Target, a bacterial protein annotated as "Pathogenicity locus" (possibly one domain of it): MAFNAAEKAALLTVKGIGEKVILRLEQMGIDSLAKLAQANPQDITEQAASLVGSNCWKNSPQAKAAISMAVDFAQKSVLKADE

Starting binder, a 124-residue nanobody: EVQLLESGGGEVQPGGSLRLSCAASGFTISRYVMSWYRQAPGKQREWVSTIFRPGPTYYAESVKGRFTISRDNAKNTLYLQMSSLRAEDTAVYYCAREVYTITSSGNPTRDIVWGQGTLVTVKP

The two are predicted to dock like this:
């Protein structure tokens, strides 16, 4: 399963989130906003950085901010079954 | 008894405008991600536009700058304002409720409820 077109369009507007980051999220099994909403932003930056082979990206304030904003957006978009 | 009913389709000249409506019943549209999709004859259904729960709107590149998605929460109605229409926009347009949710067991789900569609024909 992968992010749908609407989810990708929304994620791509987040500064620092491009096609490569979206692909890495999918490779990590984070392929929907519902799953992204459950994720810890630090775990994402560490795991995605290991996929690209660069420690500089995972320590970047820009990368941490971008992932945190994406997780926050996902959390605001997810409906919990306990409505 | 969740239902979506599209209206406003019809024939239009190139460069013309139409406003599609989608009346929702059985749920409150402001609590859901709402989308428009379209399907031209012989093609796959393609995403057109989405309005997310917090309000941000997004568009497929082929319609960006020409189409505007909006909702009227008091009327529980979703809209698609289409302008600068082209022959390539000819399709059946579908309203959709997209649910990005997590079950009580914590499992993420994504469910879509579709309307029946409204035909838009842009004359050649």
């Amino acid at each position: 399963m992968a992010f749908n077109a609407a989810e990708k369009a929304a994620l791509l507007t987040v500064k620092g989130i491009g096609e490569k980051v979206i692909l890495r999220l999918e490779q990590m099994g984070i392929d929907s906003l519902a799953k992204l909403a459950q994720a810890n932003p630090q775990d994402i930056t560490e795991q995605a950085a290991s996929l690209v082979g660069s420690n500089c990206w995972k320590n970047s304030p820009q990368a941490k901010a971008a992932i945190s904003m994406a997780v926050d957006f996902a959390q605001k978009s997810v409906l919990k079954a306990d409505e | 008894e969740v239902q979506l009913l599209e209206s406003g389709g019809g024939e239009v000249q190139p460069g013309g405008s139409l406003r599609l409506s989608c009346a929702a019943s059985g749920f409150t549209i402001s609590r859901y991600v709402m989308s428009w999709y379209r399907q031209a004859p012989g093609k796959q259904r393609e995403w057109v536009s989405t309005i997310f729960r917090p309000g941000p709107t997004y568009y497929a590149e082929s319609v960006k700058g020409r189409f505007t998605i909006s909702r009227d929460n008091a009327k529980n109605t979703l809209y698609l304002q289409m302008s600068s229409l082209r022959a390539e926009d000819t399709a059946v347009y579908y309203c959709a409720r997209e649910v990005y949710t997590i079950t009580s067991s914590g499992n993420p789900t994504r469910d879509i409820v579709w309307g029946q569609g409204t035909l838009v024909t842009v004359k050649p």

The site is largely helical. The target offers small side chains at Ala5, Ala6, Ala9 and Ala10, larger hydrophobic ones at Leu33, Phe73, Val78 and Leu79, and negative charges at Glu7 and Glu83. The binder meets it with all three CDR loops and framework residue Trp47. Every structure and every effect of an edit described here is computed, with nothing measured.

## Step 1: Y100H and G106R

The binder's Tyr100 rests against target Glu7 and shares a backbone hydrogen bond with target Leu79, while Gly106 grazes target Gln38. What is the predicted effect of Y100H with G106R on binding?

Neutral, so the starting design stays. His100 keeps the backbone bond, hydrogen-bonds to target Glu7 and touches target Val78, while Arg106 finds no lasting partner. Histidine, another polar ring, seems able to stand in for tyrosine.

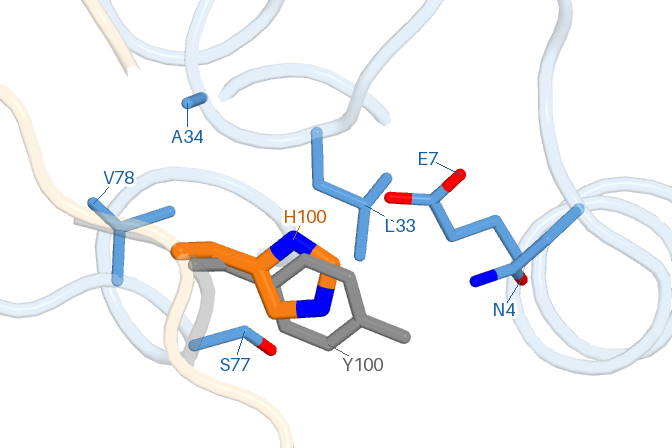
Y100H near target Glu7, Leu33 and Val78, with the old side chain gray, the new one orange and the target's residues blue. Only one of the repeated predictions is pictured each time, with dashes for its possible hydrogen bonds; the description keeps to bonds found in a majority of the models.

## Step 2: Y58Q and G106A

In CDR2, Tyr58 lies across the target's Ala9, Ala10 and Thr13. What does Y58Q do to affinity, together with G106A beside target Gln38?

It lowers predicted affinity sharply. No reliable bound structure emerges, but glutamine plausibly cannot cover those small helical residues as a flat ring does. G106A may share the blame.

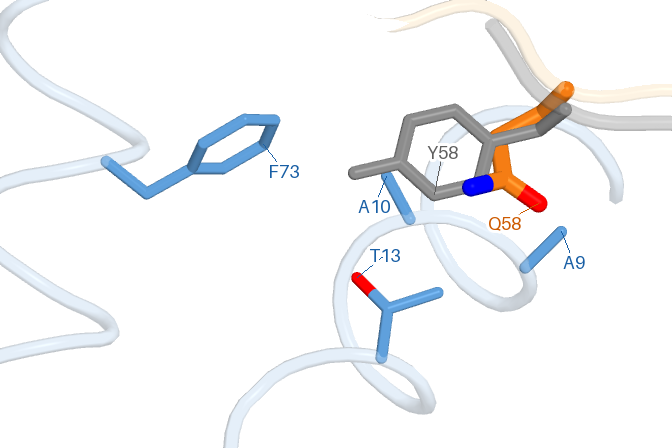
Y58Q beside target Ala9, Ala10, Thr13 and Phe73.

## Step 3: P54Y and R110N

The binder's Pro54 touches target Lys76, and its Arg110 touches the target's Met1 and Asn4 and forms a salt bridge with Glu7. Would the P54Y, R110N variant bind better or worse than the best design so far?

Worse, the prediction says. Its placement is uncertain, though asparagine has no charge with which to replace the salt bridge.

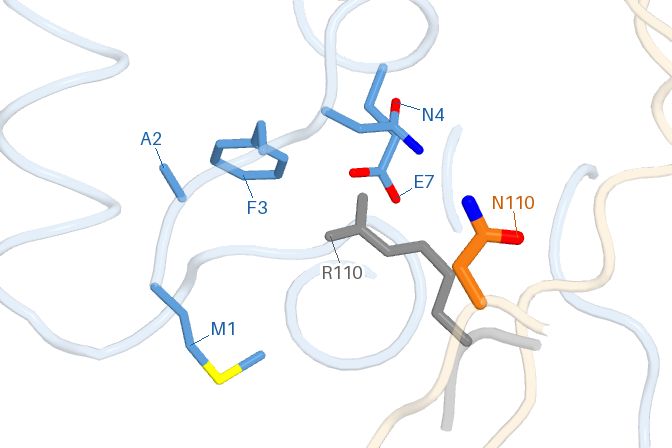
R110N near target Met1, Asn4 and Glu7.

## Step 4: Y32F and Y100R

Tyr32 in CDR1 and Tyr100 in CDR3 both meet target Leu79. With Y32F and Y100R, does the binder hold on more tightly?

Seemingly not; its modelled grip loosens. The new contacts cannot be trusted. Trading a ring for a flexible, charged chain at 100 is the more drastic edit, and so the likelier cause.

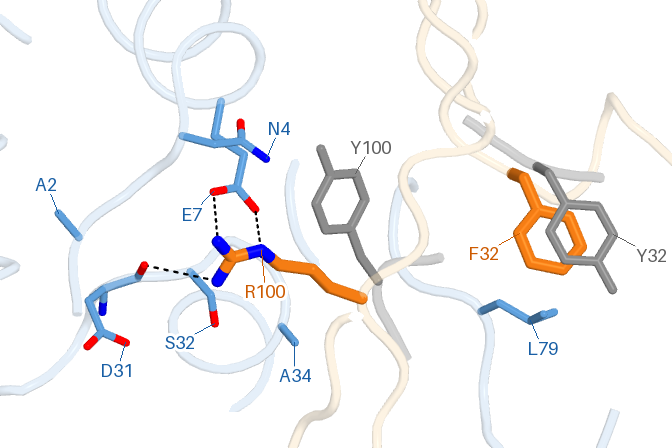
Y100R and Y32F with target Glu7, Asp31, Ala34 and Leu79.

## Step 5: Y32R and S104T

The binder's Tyr32 leans on target Leu79, while its Ser104 has no steady partner. Would Y32R with S104T make binding worse or better?

Neither, as computed, and the pair is set aside. Arg32 still lies against target Leu79, perhaps using its hydrocarbon stem, and Thr104 only brushes target Ala81.

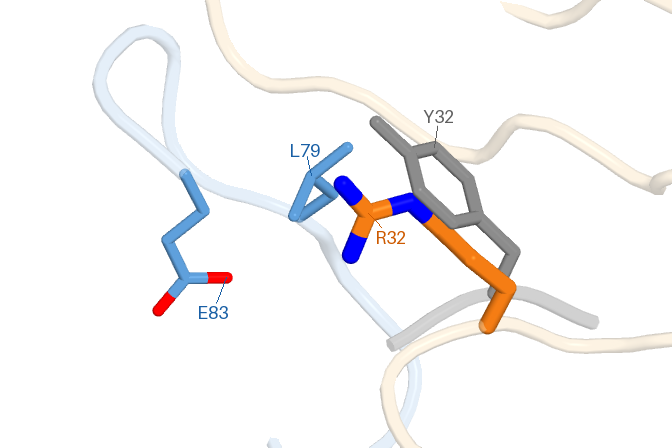
Y32R beside target Leu79 and Glu83.

## Step 6: S104D and R110D

S104D and R110D put two acids into CDR3, one replacing an unengaged serine and one the arginine paired with target Glu7. Is this a gain, a loss or neutral?

A predicted loss, with no dependable binding arrangement. Asp110 would probably repel the glutamate that arginine attracts.

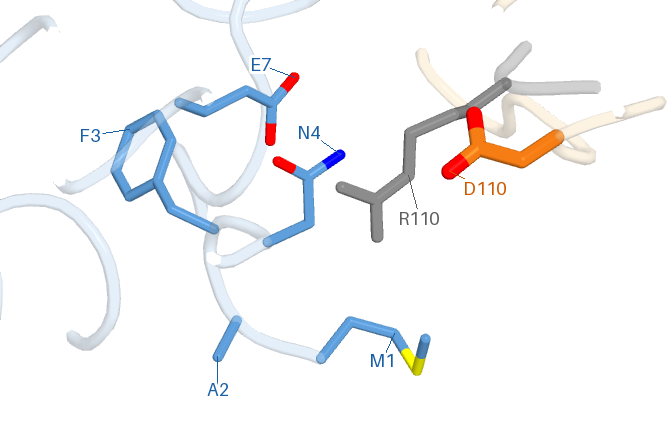
R110D near target Met1, Asn4 and Glu7.

## Step 7: Y32W and T103S

Y32W enlarges the ring on target Leu79, and T103S trims a side chain that just reaches target Ala81. What is their effect on binding?

Neutral in the prediction, so neither is kept. Trp32 maintains the leucine contact and Ser103 makes no stable one. Position 32 appears to accept quite different large side chains.

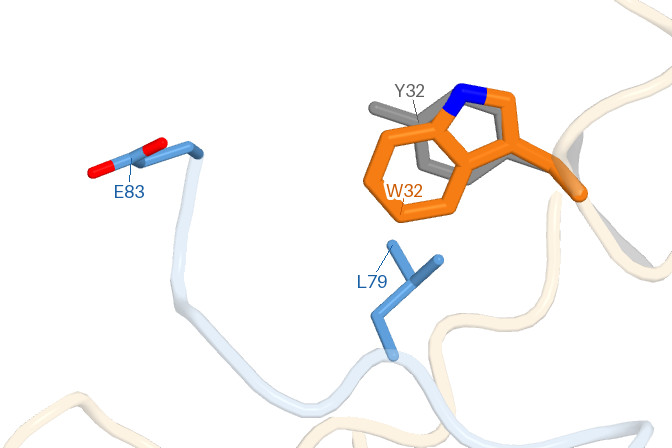
Y32W beside target Leu79 and Glu83.

## Step 8: I102L and R110P

The binder's Ile102 sits against the target's Ala34 and Gln38, and its Arg110 pairs with target Glu7. What do I102L and R110P do to affinity?

They are expected to lower it. Leu102 keeps both neighbours, whereas Pro110 holds none of arginine's. That points to position 110, through the lost salt bridge or proline's constraint on the backbone.

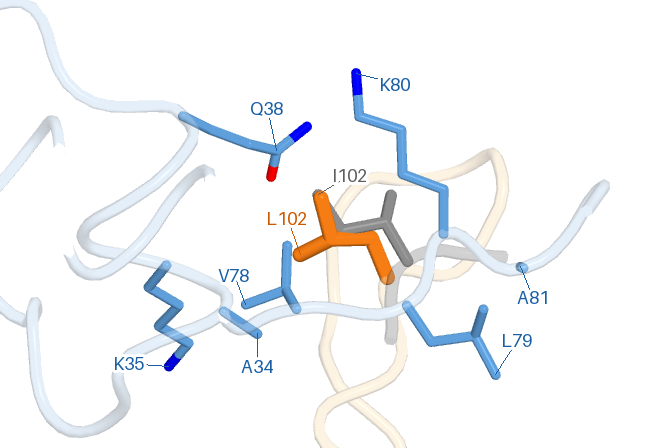
I102L among target Ala34, Gln38 and Val78.

## Step 9: R53Q and R110L

Arg53 in CDR2 hydrogen-bonds to the target backbone at Lys76 and Val78 and touches Ser77. With R53Q, and R110L removing the partner of target Glu7, would binding be better or worse?

Far worse, by prediction, and the binder has no clear position. Losing both arginines probably removes polar anchors on two separate parts of the site.

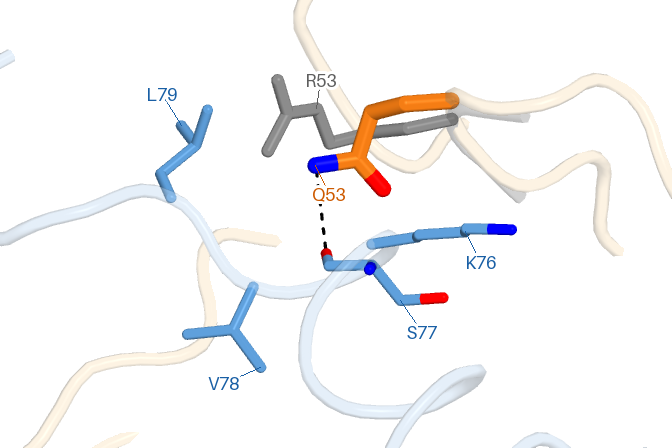
R53Q beside target Lys76, Ser77, Val78 and Leu79.

## Step 10: Y58R and I102H

Y58R replaces the ring over the target's Ala9, Ala10 and Thr13, and I102H changes the residue against its Ala34 and Gln38. Does this variant hold on more tightly?

Seemingly not; its predicted grip is much looser. With no trustworthy structure, we can only infer that more polar side chains suit these alanine surfaces poorly.

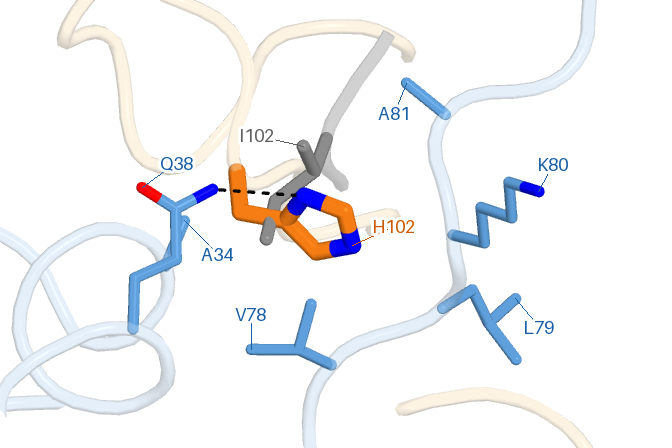
I102H among target Ala34, Gln38 and Val78.

## Step 11: Y32M and Y58Q

Y32M and Y58Q remove the rings resting on target Leu79 and on the target helix around Ala10. Would that make the binder worse or better?

Worse, as modelled, with the contacts unresolved. This is the third setback involving Tyr58, which suggests that its ring matters, although each time another edit comes with it.

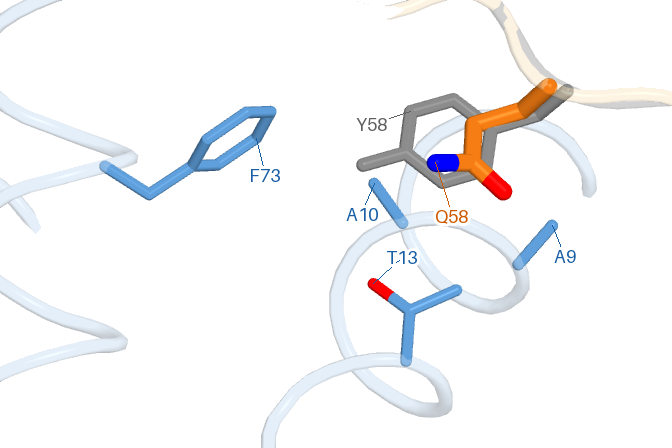
Y58Q with target Ala9, Ala10, Thr13 and Phe73.

## Step 12: F52W and P56F

In CDR2, Phe52 nestles among the target's Ala6, Ala10, Leu33 and Phe73, and Pro56 skims that same Phe73. Do F52W and P56F amount to a gain, a loss or no change?

A large computed loss. No convincing complex forms, perhaps because the added bulk overfills this hydrophobic patch.

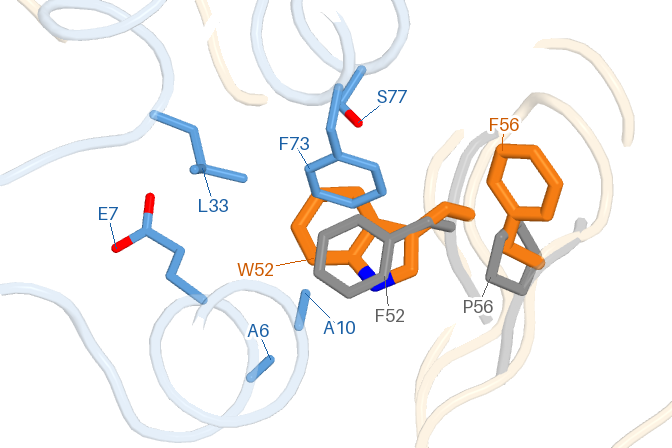
F52W and P56F with target Ala6, Ala10, Leu33 and Phe73.

## Step 13: F52L and P108L

F52L puts a smaller side chain into that patch, and P108L replaces a CDR3 proline resting on target Lys35. What is the effect on binding?

Strongly negative, by prediction, and the binder's placement is doubtful. Leucine may fill the patch less well than a ring, and losing proline may loosen CDR3.

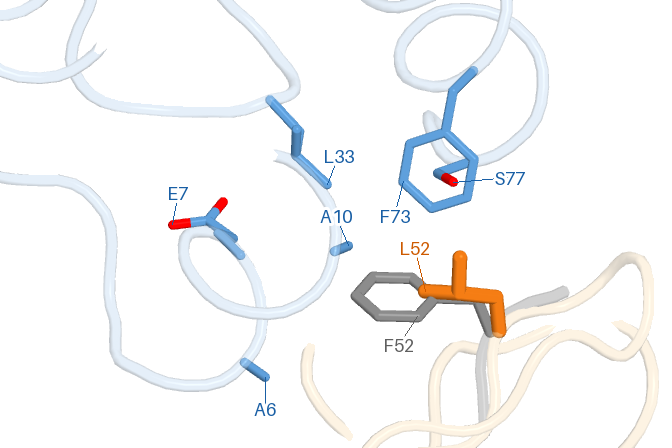
F52L, laid onto the earlier design's pose, with target Ala6, Ala10, Leu33 and Phe73.

## Step 14: F52W and S104H

F52W again enlarges the ring facing target Leu33 and Phe73, now with S104H at a position lacking a stable contact. What happens to affinity?

It is predicted to fall, again without a reliable structure. Every variant at 52 has fared worse, suggesting that the patch fits phenylalanine's size and shape.

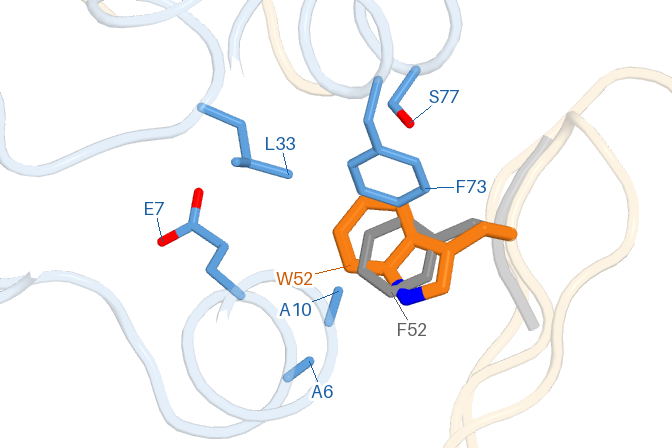
F52W among target Ala6, Ala10, Leu33 and Phe73.

## Step 15: E98T and S104M

In CDR3, Glu98 hydrogen-bonds to target Asn4, and Ser104 is unengaged. Would the E98T, S104M variant bind better or worse than the best design so far?

Better, in the prediction, and both edits are carried forward. Neither new residue steadily touches the target, but the binder's Tyr100 gains a hydrogen bond to target Glu7 and contact with target Ala34, while its Arg110 leaves target Asn4. Removing an acid may ease the approach to Glu7 or let the loop resettle, though neither edit can be credited alone.

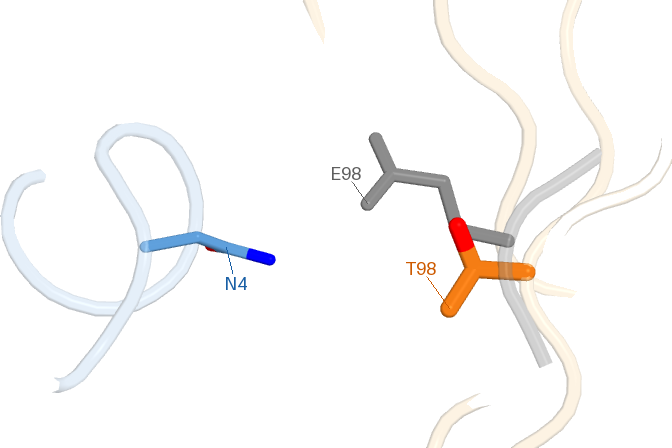
E98T beside target Asn4.

## Step 16: Y100F and G106V

The binder's Tyr100 now hydrogen-bonds to the target's Glu7 and Leu79 backbone while lying against its Leu33, Ala34 and Val78. The backbone of binder Gly106 bonds to target Gln38. Do Y100F and G106V tighten the hold?

Seemingly not; the modelled hold weakens greatly. Phe100 keeps the packing but loses both hydrogen bonds, and Val106 lets go of target Gln38. The missing hydroxyl and a loop distorted by valine could both contribute.

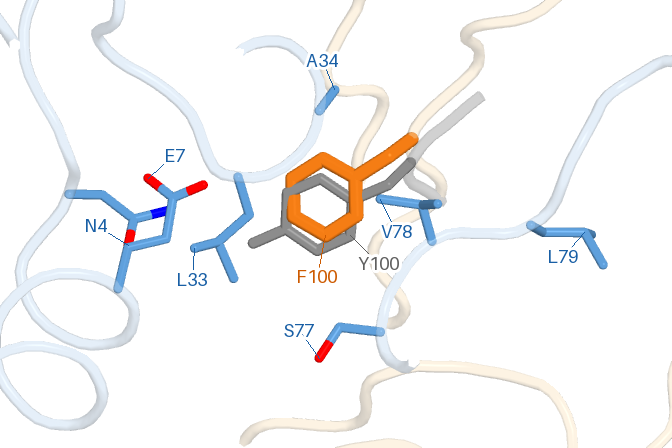
Y100F among target Glu7, Leu33, Ala34, Val78 and Leu79.

## Step 17: P54E and T101Q

The binder's Pro54 rests on target Lys76, and its Thr101 only skims the target's Ala34, Val78 and Leu79. Would P54E with T101Q make binding worse or better?

Far better, as computed, and this becomes the best design so far. Glu54 still touches target Lys76 and Gln101 settles against target Leu79, while binder Phe52 and Ile102 lose contact with target Ala6 and Val78, respectively. An acid near lysine may help, but no salt bridge appears, and the contacts do not explain so large a gain.

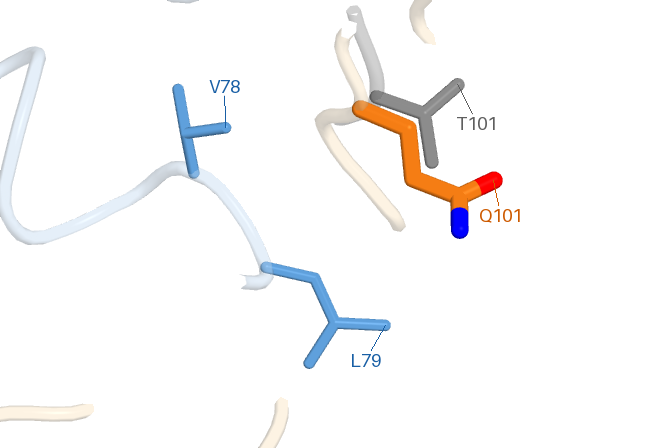
T101Q beside target Val78 and Leu79.

## Step 18: R53E and Y100L

Besides bonding to the target backbone, the binder's Arg53 now forms a salt bridge with target Glu83. R53E reverses its charge, and Y100L removes the tyrosine bonded to target Glu7. Gain, loss or neutral?

A heavy predicted loss, leaving no credible bound arrangement. Glu53 may repel target Glu83, and leucine cannot supply tyrosine's side-chain hydrogen bond.

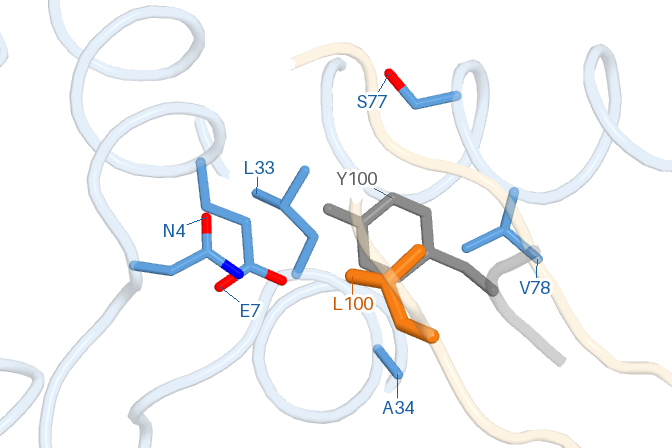
Y100L among target Glu7, Leu33, Ala34 and Val78.

## Step 19: R53K and T109N

R53K keeps the positive charge facing target Glu83, and T109N alters a residue that brushes target Ala34. What do they do to affinity?

They lower predicted affinity steeply. Lys53 retains the bonds to the target backbone but loses the salt bridge, and binder Gln101 slips off target Leu79, while Asn109 still only brushes target Ala34. Arginine's longer reach and forked tip may be what serves both backbone and acid, though T109N could also matter.

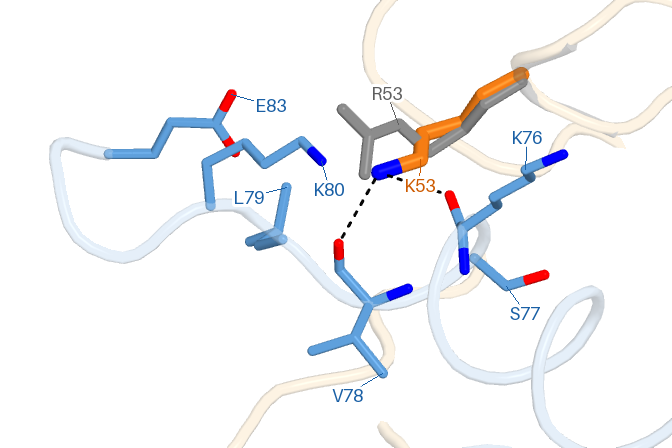
R53K with target Lys76, Ser77, Val78 and Glu83.

## The resulting design

The best design overall comes from step 17. It carries P54E, E98T, T101Q and S104M, and is predicted to bind far better than the start.

Its sequence: EVQLLESGGGEVQPGGSLRLSCAASGFTISRYVMSWYRQAPGKQREWVSTIFREGPTYYAESVKGRFTISRDNAKNTLYLQMSSLRAEDTAVYYCARTVYQITMSGNPTRDIVWGQGTLVTVKP

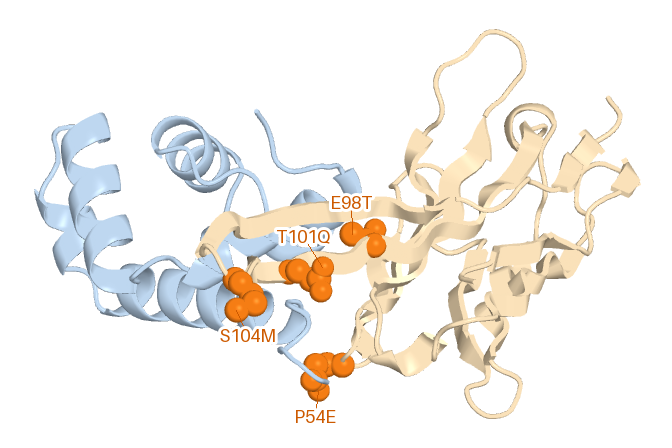
The whole final complex, with the target pale blue, the binder pale orange and the side chains that differ from the start as orange spheres.

So what does this target want from a binder? Since the edits come in pairs, the answer for any one position is an inference. The predictions favor aromatic rings over its nonpolar patches: Phe52 against the target's Ala10, Leu33 and Phe73, and Tyr58 across its Ala9, Ala10 and Thr13, with the unedited Trp47 on the same helix. At binder position 100 they favor a ring that can hydrogen-bond to target Glu7 while the backbone pairs with target Leu79. Tyrosine does this, as does histidine in the starting design.

They also favor two binder arginines, Arg53 for the target's backbone and Glu83, and Arg110 for its Glu7, along with Thr98 paired with Met104 and Glu54 paired with Gln101. An aliphatic residue at 102 keeps contact with the target's Ala34 and Gln38, while position 32 has some freedom, accepting arginine or tryptophan against target Leu79.

The predictions argue against resizing Phe52, removing the ring at 58, giving up the polar ring at 100, or replacing either arginine, even with lysine at 53.